# Fitting a nanobody to the helical face of a hemerythrin-like protein

A surface that mixes oily and charged side chains poses a double problem: a binder must cover the hydrophobic patches without burying charges that lack a partner. The chosen site on this hemerythrin-like domain-containing protein from Penicillium is such a surface, built mostly of helices. All structures here, and every gain, loss or neutral effect, are computed estimates rather than measurements.

The target sequence, possibly one domain of the protein: MVHISEAIKSDHEKMQSYYNAIVSSKDADEQTRIQKEFIWELTRYTVSEELVVHPVMEEFLPDGMAIADKDRHEHFTIKKRLDAFQSLHSSDPRFLPTIKRLMDDLAKSFHDVETIDLPKLENHITSDESEQLAYSLQRAKVFVPSNSHPSVPTKPLYETVAELITAPFENLQGLLPTWSEDEPDPKPPE

The starting nanobody: QVQLVESGGSLVQPGGSLRLSCAASGRIIVVQAIGWFRQAPGKEREFVAAIFRNVDITNYADSAKGRFTLSRDNTKNTVYLQMNSLKPDDTAVYYCAAILVFDLSSSPEDYAYWGQGTQVTVSS

Here is the predicted structure of the unmutated complex.
Amino acid sequence: MVHISEAIKSDHEKMQSYYNAIVSSKDADEQTRIQKEFIWELTRYTVSEELVVHPVMEEFLPDGMAIADKDRHEHFTIKKRLDAFQSLHSSDPRFLPTIKRLMDDLAKSFHDVETIDLPKLENHITSDESEQLAYSLQRAKVFVPSNSHPSVPTKPLYETVAELITAPFENLQGLLPTWSEDEPDPKPPE
Amino acid sequence: QVQLVESGGSLVQPGGSLRLSCAASGRIIVVQAIGWFRQAPGKEREFVAAIFRNVDITNYADSAKGRFTLSRDNTKNTVYLQMNSLKPDDTAVYYCAAILVFDLSSSPEDYAYWGQGTQVTVSS
Repeated sequence: MVHISEAIKSDHEKMQSYYNAIVSSKDADEQTRIQKEFIWELTRYTVSEELVVHPVMEEFLPDGMAIADKDRHEHFTIKKRLDAFQSLHSSDPRFLPTIKRLMDDLAKSFHDVETIDLPKLENHITSDESEQLAYSLQRAKVFVPSNSHPSVPTKPLYETVAELITAPFENLQGLLPTWSEDEPDPKPPE
Repeated sequence: QVQLVESGGSLVQPGGSLRLSCAASGRIIVVQAIGWFRQAPGKEREFVAAIFRNVDITNYADSAKGRFTLSRDNTKNTVYLQMNSLKPDDTAVYYCAAILVFDLSSSPEDYAYWGQGTQVTVSS
């Protein structure tokens, strides 16, 4: 079973790996496929963190409101850059500069989360609570309130979550349903 | 390690309104949602509604839609069930329950912690 710190670090490594694959690729079709994966995983990461992790930090850490406010501001910037990036073809001269700028912002955020925020959180929770949060994090990534159980009405969670996290880009919402319908799901971390 | 306490149940006339409260305490850090269930005499426990602890996303049973509304006050760790247009069929013991996974499940088996219940009676 995985602790919340390990789950989040794994997500950061996955996004770094997609970035590295995009910038090293010489094949435009490969770059486009990996671009879609990167956008999908980054969106799932930011949404799941805001639903599961931020409320816990805000409620239980001494400086939790400041941590959550900083991260919300960073997420707003990330969503704007992601919107710009998702509209670019791999042949556009802005393609690589745009993802590089996005990844520069992400790397700063990932570093602070891994070295400051996550150690504080782990010190305030038990091992069992950390594992339960990690499970909830994974659950939130694929959550639509009614889609995980056949007896519950099916309404797209993403429309509601996008409004709650004040995302200015409706394009991001459209990408999520399309990609999950047409592409094989990436393998979950074991 | 999570305690749930319901309050607000009483006797009301048909067409009346009632607000139930569910106060949570203890190690609530892992609680993802609060659900309301009800049980009439001789019947199985029935899902009423559920709300996530940290976002305003809800799931309502068909019998509750349009008449019942969930809300929450996280400064008090309390979820409210506003019940309007009450009918005799709404007579039951109402239970709140906590689920530890990120889901608004309608299945009582998925909920880890339960309150003691509060009686709602709708009769003339």

Numbering runs sequentially along each chain and follows no antibody scheme. Every swap is in the binder, and each variant is made from, and compared with, the best design so far.

At the start, the binder's CDR1 loop lies against target V56, F60, I125 and E129. CDR2 meets target L51, P55, E59 and F143, while CDR3 follows the helix from target Q132 to F143.

## R to K at position 27, I to P at 29, L to F at 104

Predicted binding is reduced, and the variant has no reliable placement. Binder R27 had formed a salt bridge with target E129, I29 had nestled against target V56, F60, I125 and E129, and L104 had no lasting partner. Lysine keeps the charge, whereas proline shortens the side chain and constrains CDR1, but no single swap can be blamed.

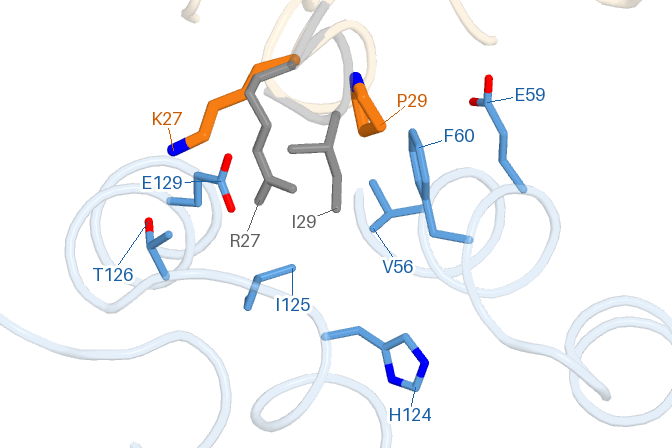
The swaps at 27 and 29 near target V56, F60, I125 and E129, with old side chains gray, new ones orange and target residues blue. Here and below, any dashes link polar atoms that lie close in one sampled model; the description keeps to bonds found in a majority of the models.

## L to H at position 100

This swap is predicted to improve binding and is kept. In CDR3, leucine rested on target Q132 and made a backbone hydrogen bond to target S136. With the binder slightly or more repositioned, histidine still rests on Q132 and now hydrogen-bonds to it. That bond does not persist in later models, so it is an uncertain explanation.

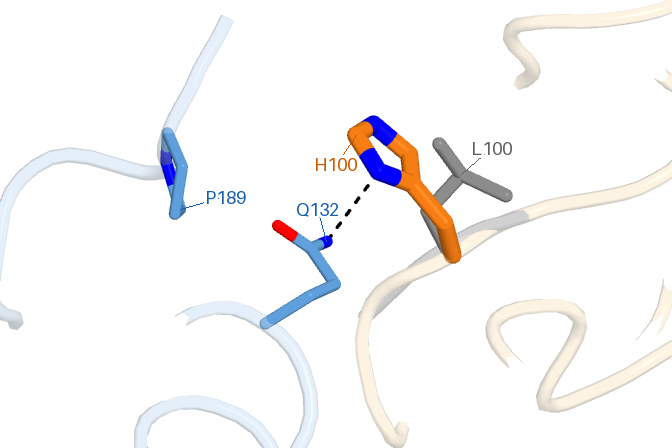
L to H at position 100, with target Q132 and P189.

## N to Y at position 54

The variant comes out ahead in the prediction and becomes the best design so far. Asparagine in CDR2 touched only target P55. Tyrosine spreads over target P55, V56 and E59 and hydrogen-bonds to E59. A ring tipped with a hydroxyl plausibly suits a spot where nonpolar surface adjoins a carboxylate.

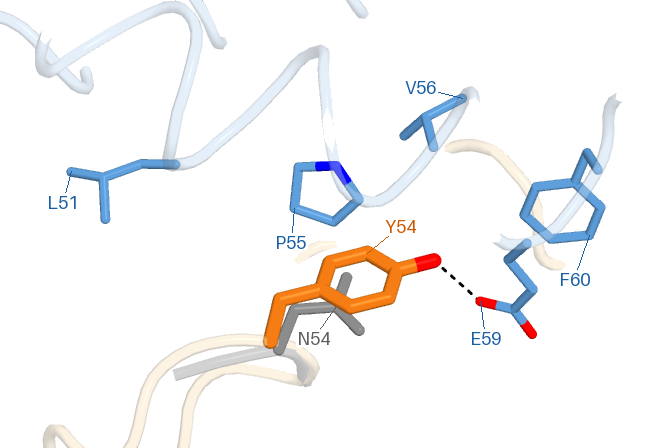
N to Y at position 54, with target P55, V56 and E59.

## I to P at position 28, I to S at 57, L to V at 104

The result is a large predicted loss, with no trustworthy pose. Binder I28 had leaned on target F60, I57 had grazed target F143, and L104 had no regular contact. Proline may distort CDR1, although the effects cannot be separated.

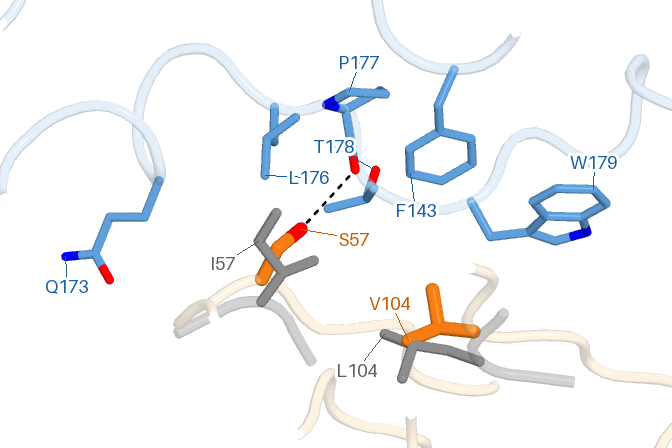
The swaps at 57 and 104, with target F143, L176 and W179.

## V to I at position 30, V to W at 101, F to W at 102

Predicted binding is essentially unchanged, and the swaps are not kept. Binder I30 retains target E129 but loses Q132, while W101 adds target R139 to the existing Y135 contact. Binder W102 covers the same target residues as phenylalanine (L51, V52, S136, A140 and F143) and also reaches R139 and W179. Elsewhere, binder R27 gains contacts, but F52 leaves target F143 and H100 loses a backbone bond to target S136. There appears to be room for larger rings, without net benefit in this combination.

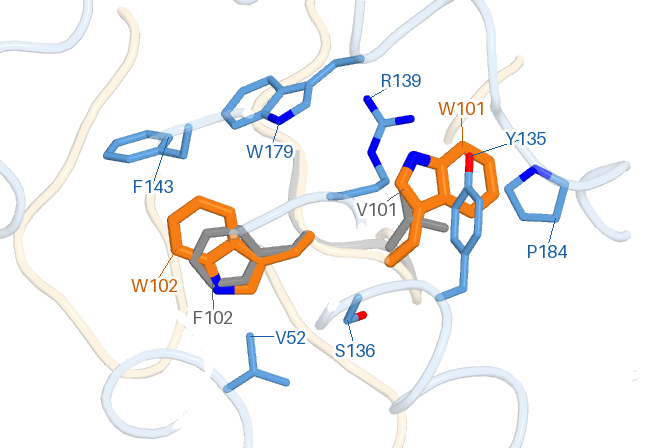
Tryptophans at 101 and 102, with target Y135, R139, F143 and W179.

## I to R at position 57, T to N at 58, F to R at 102

These swaps are predicted to be severely damaging, and no dependable complex emerges. Binder I57 and T58 had little or no contact, whereas F102 occupied the largely hydrophobic patch around target V52, A140 and F143. Putting a positive charge there, beside target R139, is the likeliest cause, though it is not tested alone.

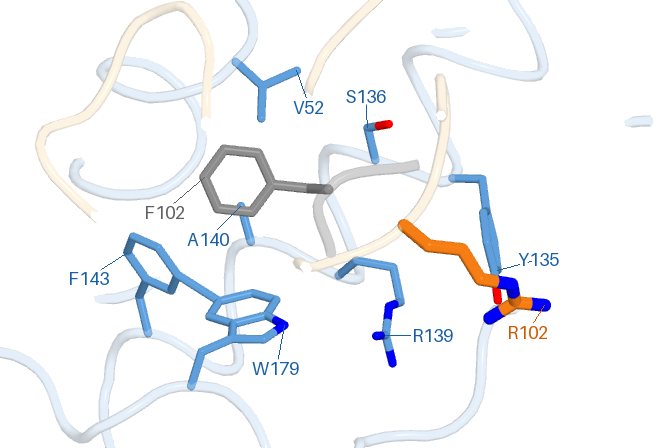
F to R at position 102, with target V52, R139, A140 and F143.

## V to L at position 30, D to N at 56, I to Q at 57

The variant falls behind in the prediction. Binder L30 keeps valine's contacts with target E129 and Q132. In CDR2, N56 gains a backbone hydrogen bond to target Q173, and Q57, replacing a marginal contact with target F143, bonds to the backbone of target L176 and P177. Binder R27 gains contacts, while F52 leaves target F143. The new bonds may barely repay the cost of displacing water; the contacts alone do not explain the loss.

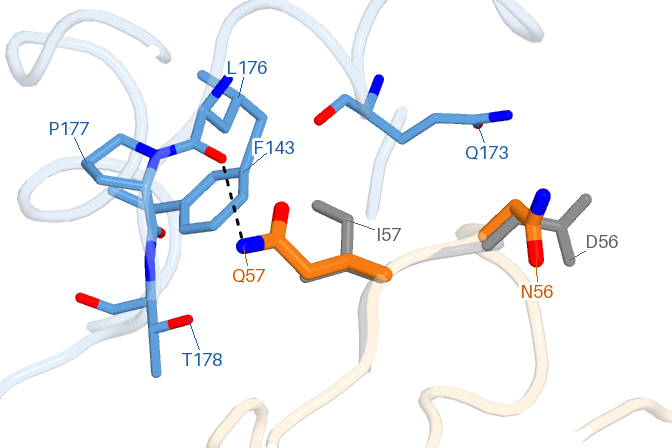
The swaps at 56 and 57, with target Q173, L176 and P177.

## V to I at position 55, H to P at 100, S to T at 106

Predicted binding is improved, and all three swaps carry forward. Binder I55 sits on target L51 as valine did, and position 106 stays out of contact. P100 gives up histidine's packing on target Q132 but keeps a backbone hydrogen bond to target S136. Isoleucine may cover L51 better, or proline may steady CDR3; neither idea is tested separately.

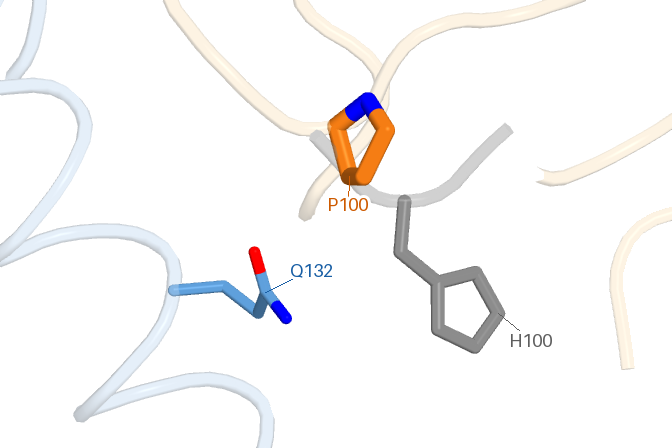
H to P at position 100, with target Q132.

## Q to K at position 32

Predicted binding is sharply reduced, and the binder finds no convincing position. Glutamine in CDR1 had rested against target S136. Lysine probably brings a charge into a confined spot with no acidic partner.

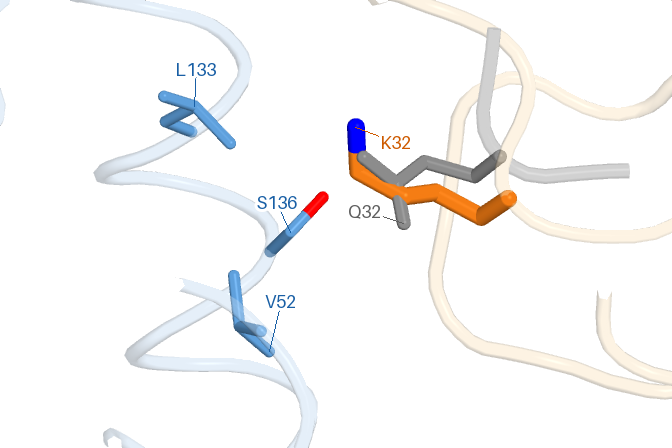
Q to K at position 32, with target V52, L133 and S136.

## I to W at position 29, F to I at 52, I to V at 55

This variant lands far behind in the prediction. Binder W29 touches the same target residues as isoleucine, but the pose moves. Position 52 has no regular contact before or after, and V55 only brushes target L51. Binder V30 and Q32 lose target Q132 and S136, and Y54 loses its hydrogen bond to target E59. The bulky tryptophan may be levering the loops away.

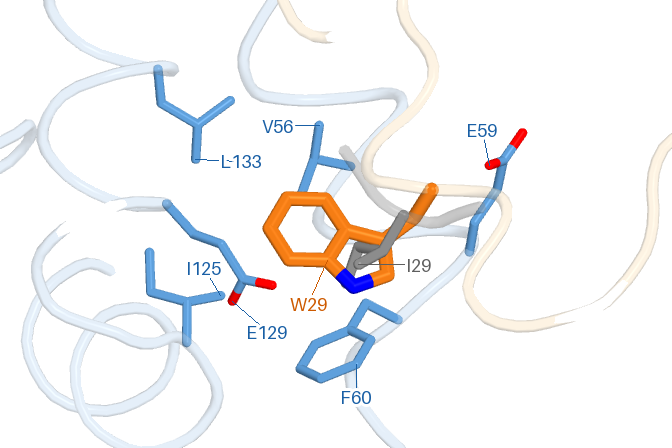
I to W at position 29, with target V56, F60, I125 and E129.

## I to Y at position 29

Tyrosine is predicted to impair binding. Of isoleucine's target partners, V56, F60, I125 and E129, it retains only F60. The binder shifts, picking up target Q132 through V101, along with Q173 and W179, while binder V30, Q32 and P100 lose contacts. As with tryptophan, an aromatic ring seems to fit this hollow less well than a compact branched chain.

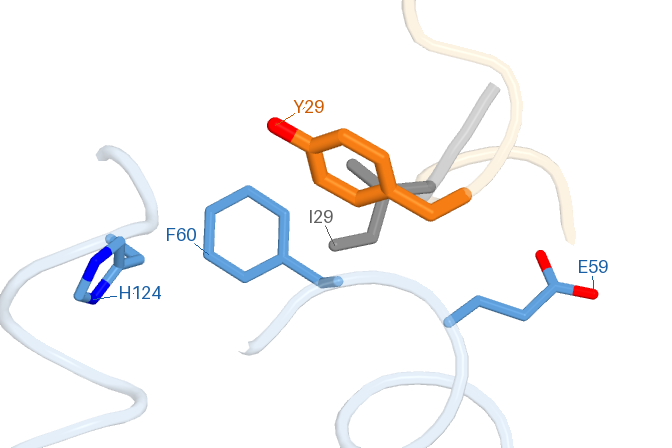
I to Y at position 29, with target E59, F60 and H124.

## D to G at position 103

The swap brings a predicted loss. Aspartate in CDR3 formed a salt bridge with target R139, whereas glycine merely skims target I165 and F169. In the altered pose, binder F52, I57 and N59 reach target I165 or T166, and Q32 leaves target S136. These new contacts apparently cannot replace the charge pair.

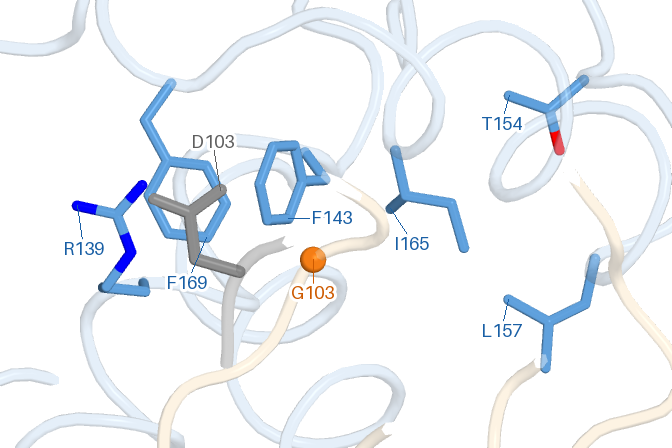
D to G at position 103, with target R139, I165 and F169.

## L to F at position 104

Predicted binding is reduced. Leucine had no steady partner, while phenylalanine reaches target L157, and binder I57 gains target V161 and L164. The added contacts lie outside the main site and do not account for the decline.

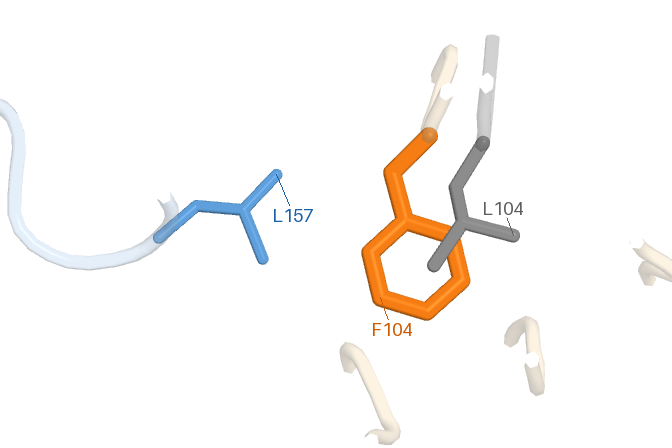
L to F at position 104, with target L157.

## I to M at position 28, V to A at 30, I to V at 34

Together these CDR1 swaps are predicted to be advantageous, and they are kept. Binder M28 lies on target F60 as isoleucine did, A30 withdraws from target E129 and Q132, and position 34 remains out of contact. Binder V101 gains target Q132, while Q32 and P100 lose their links to target S136. Smaller side chains may let the loop settle, but the contacts offer no clear reason for the gain.

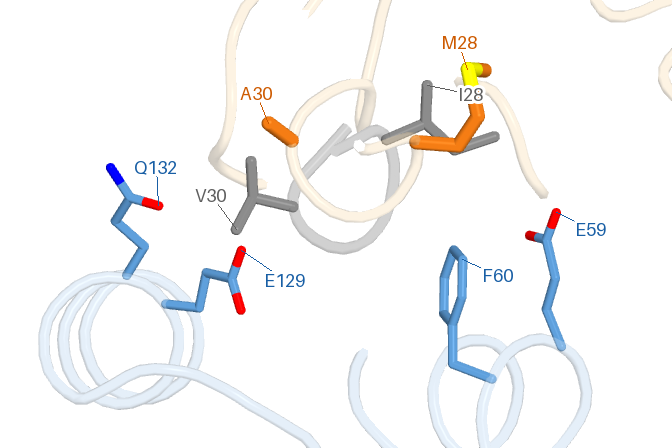
The swaps at 28 and 30, with target F60, E129 and Q132.

## I to K at position 29, Y to E at 54, I to S at 57

Predicted binding is greatly reduced, leaving no credible pose. Lysine replaces binder I29 in its mostly hydrophobic hollow, and glutamate replaces the Y54 that bonded to target E59. Binder I57 had no steady contact. A buried charge and repulsion between acids are both plausible causes.

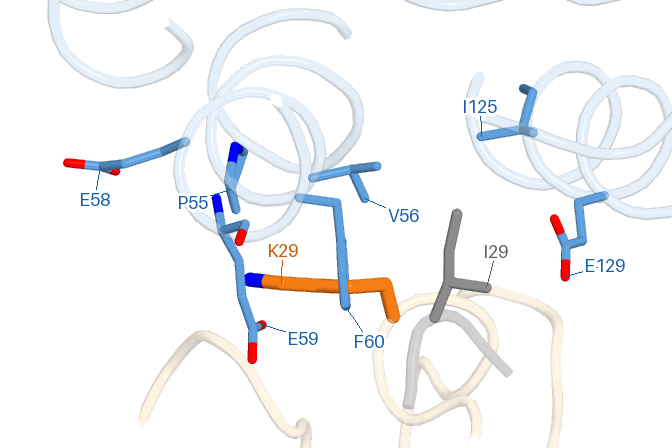
I to K at position 29, with target V56, F60, I125 and E129.

## D to G at position 103, in the updated design

The variant comes out behind in the prediction. The salt bridge to target R139 dwindles to a faint touch, and the pose shifts. Binder F102 gains a backbone hydrogen bond to R139, apparently too little to compensate. The same result in two backgrounds supports a role for the charge pair, although glycine may also loosen the loop.

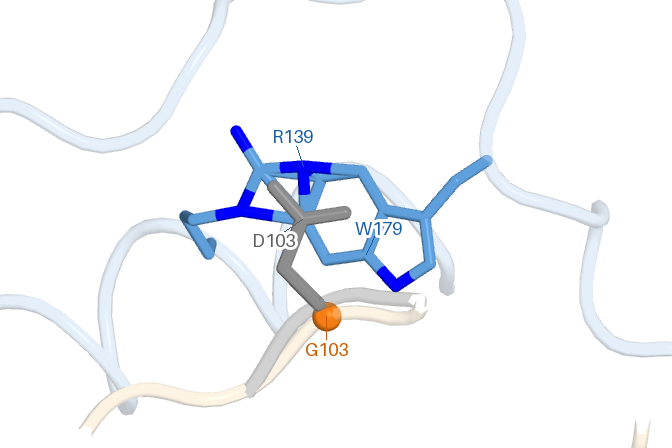
D to G at position 103, with target R139 and W179.

## What this target asks of a binder

The best design has a confidently modelled interface and far better predicted binding than the start. Its new residues are M28, A30, V34, Y54, I55, P100 and T106.

Its sequence: QVQLVESGGSLVQPGGSLRLSCAASGRMIAVQAVGWFRQAPGKEREFVAAIFRYIDITNYADSAKGRFTLSRDNTKNTVYLQMNSLKPDDTAVYYCAAIPVFDLSTSPEDYAYWGQGTQVTVSS

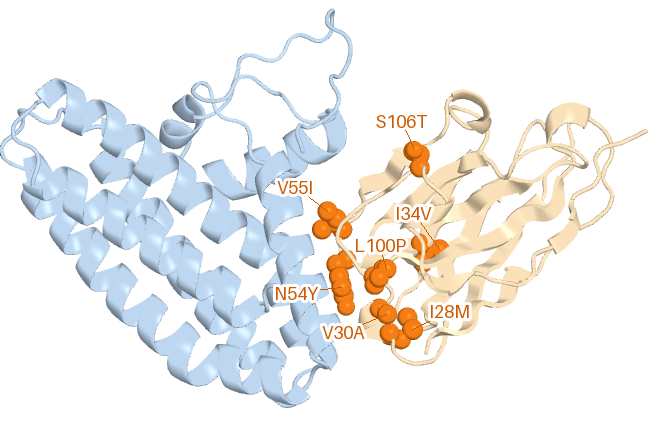
The final complex, with the target pale blue, the binder pale orange and side chains that differ from the start as orange spheres.

The predictions favor hydrophobic anchors edged by matched charges. Binder position 29 suits a compact branched side chain against target V56, F60 and I125, with M28 also covering F60. Position 102 suits an aromatic ring among target L51, V52, A140 and F143. Tyrosine at 54 covers target P55 and bonds to E59, while binder I55 meets target L51, and P100 and V101 line target Q132 and Y135.

Around these anchors, binder R27, R53 and D103 pair with target E129, E59 and R139 respectively. Only the last pair is probed by a single swap.

The predictions disfavor tyrosine at 29, lysine at 32, glycine at 103 and phenylalanine at 104. Evidence from combined swaps also cautions against proline at 28 or 29, tryptophan at 29, and charges at 29, 54 or 102. Extra contacts beyond the helical site bring no predicted gain in these variants.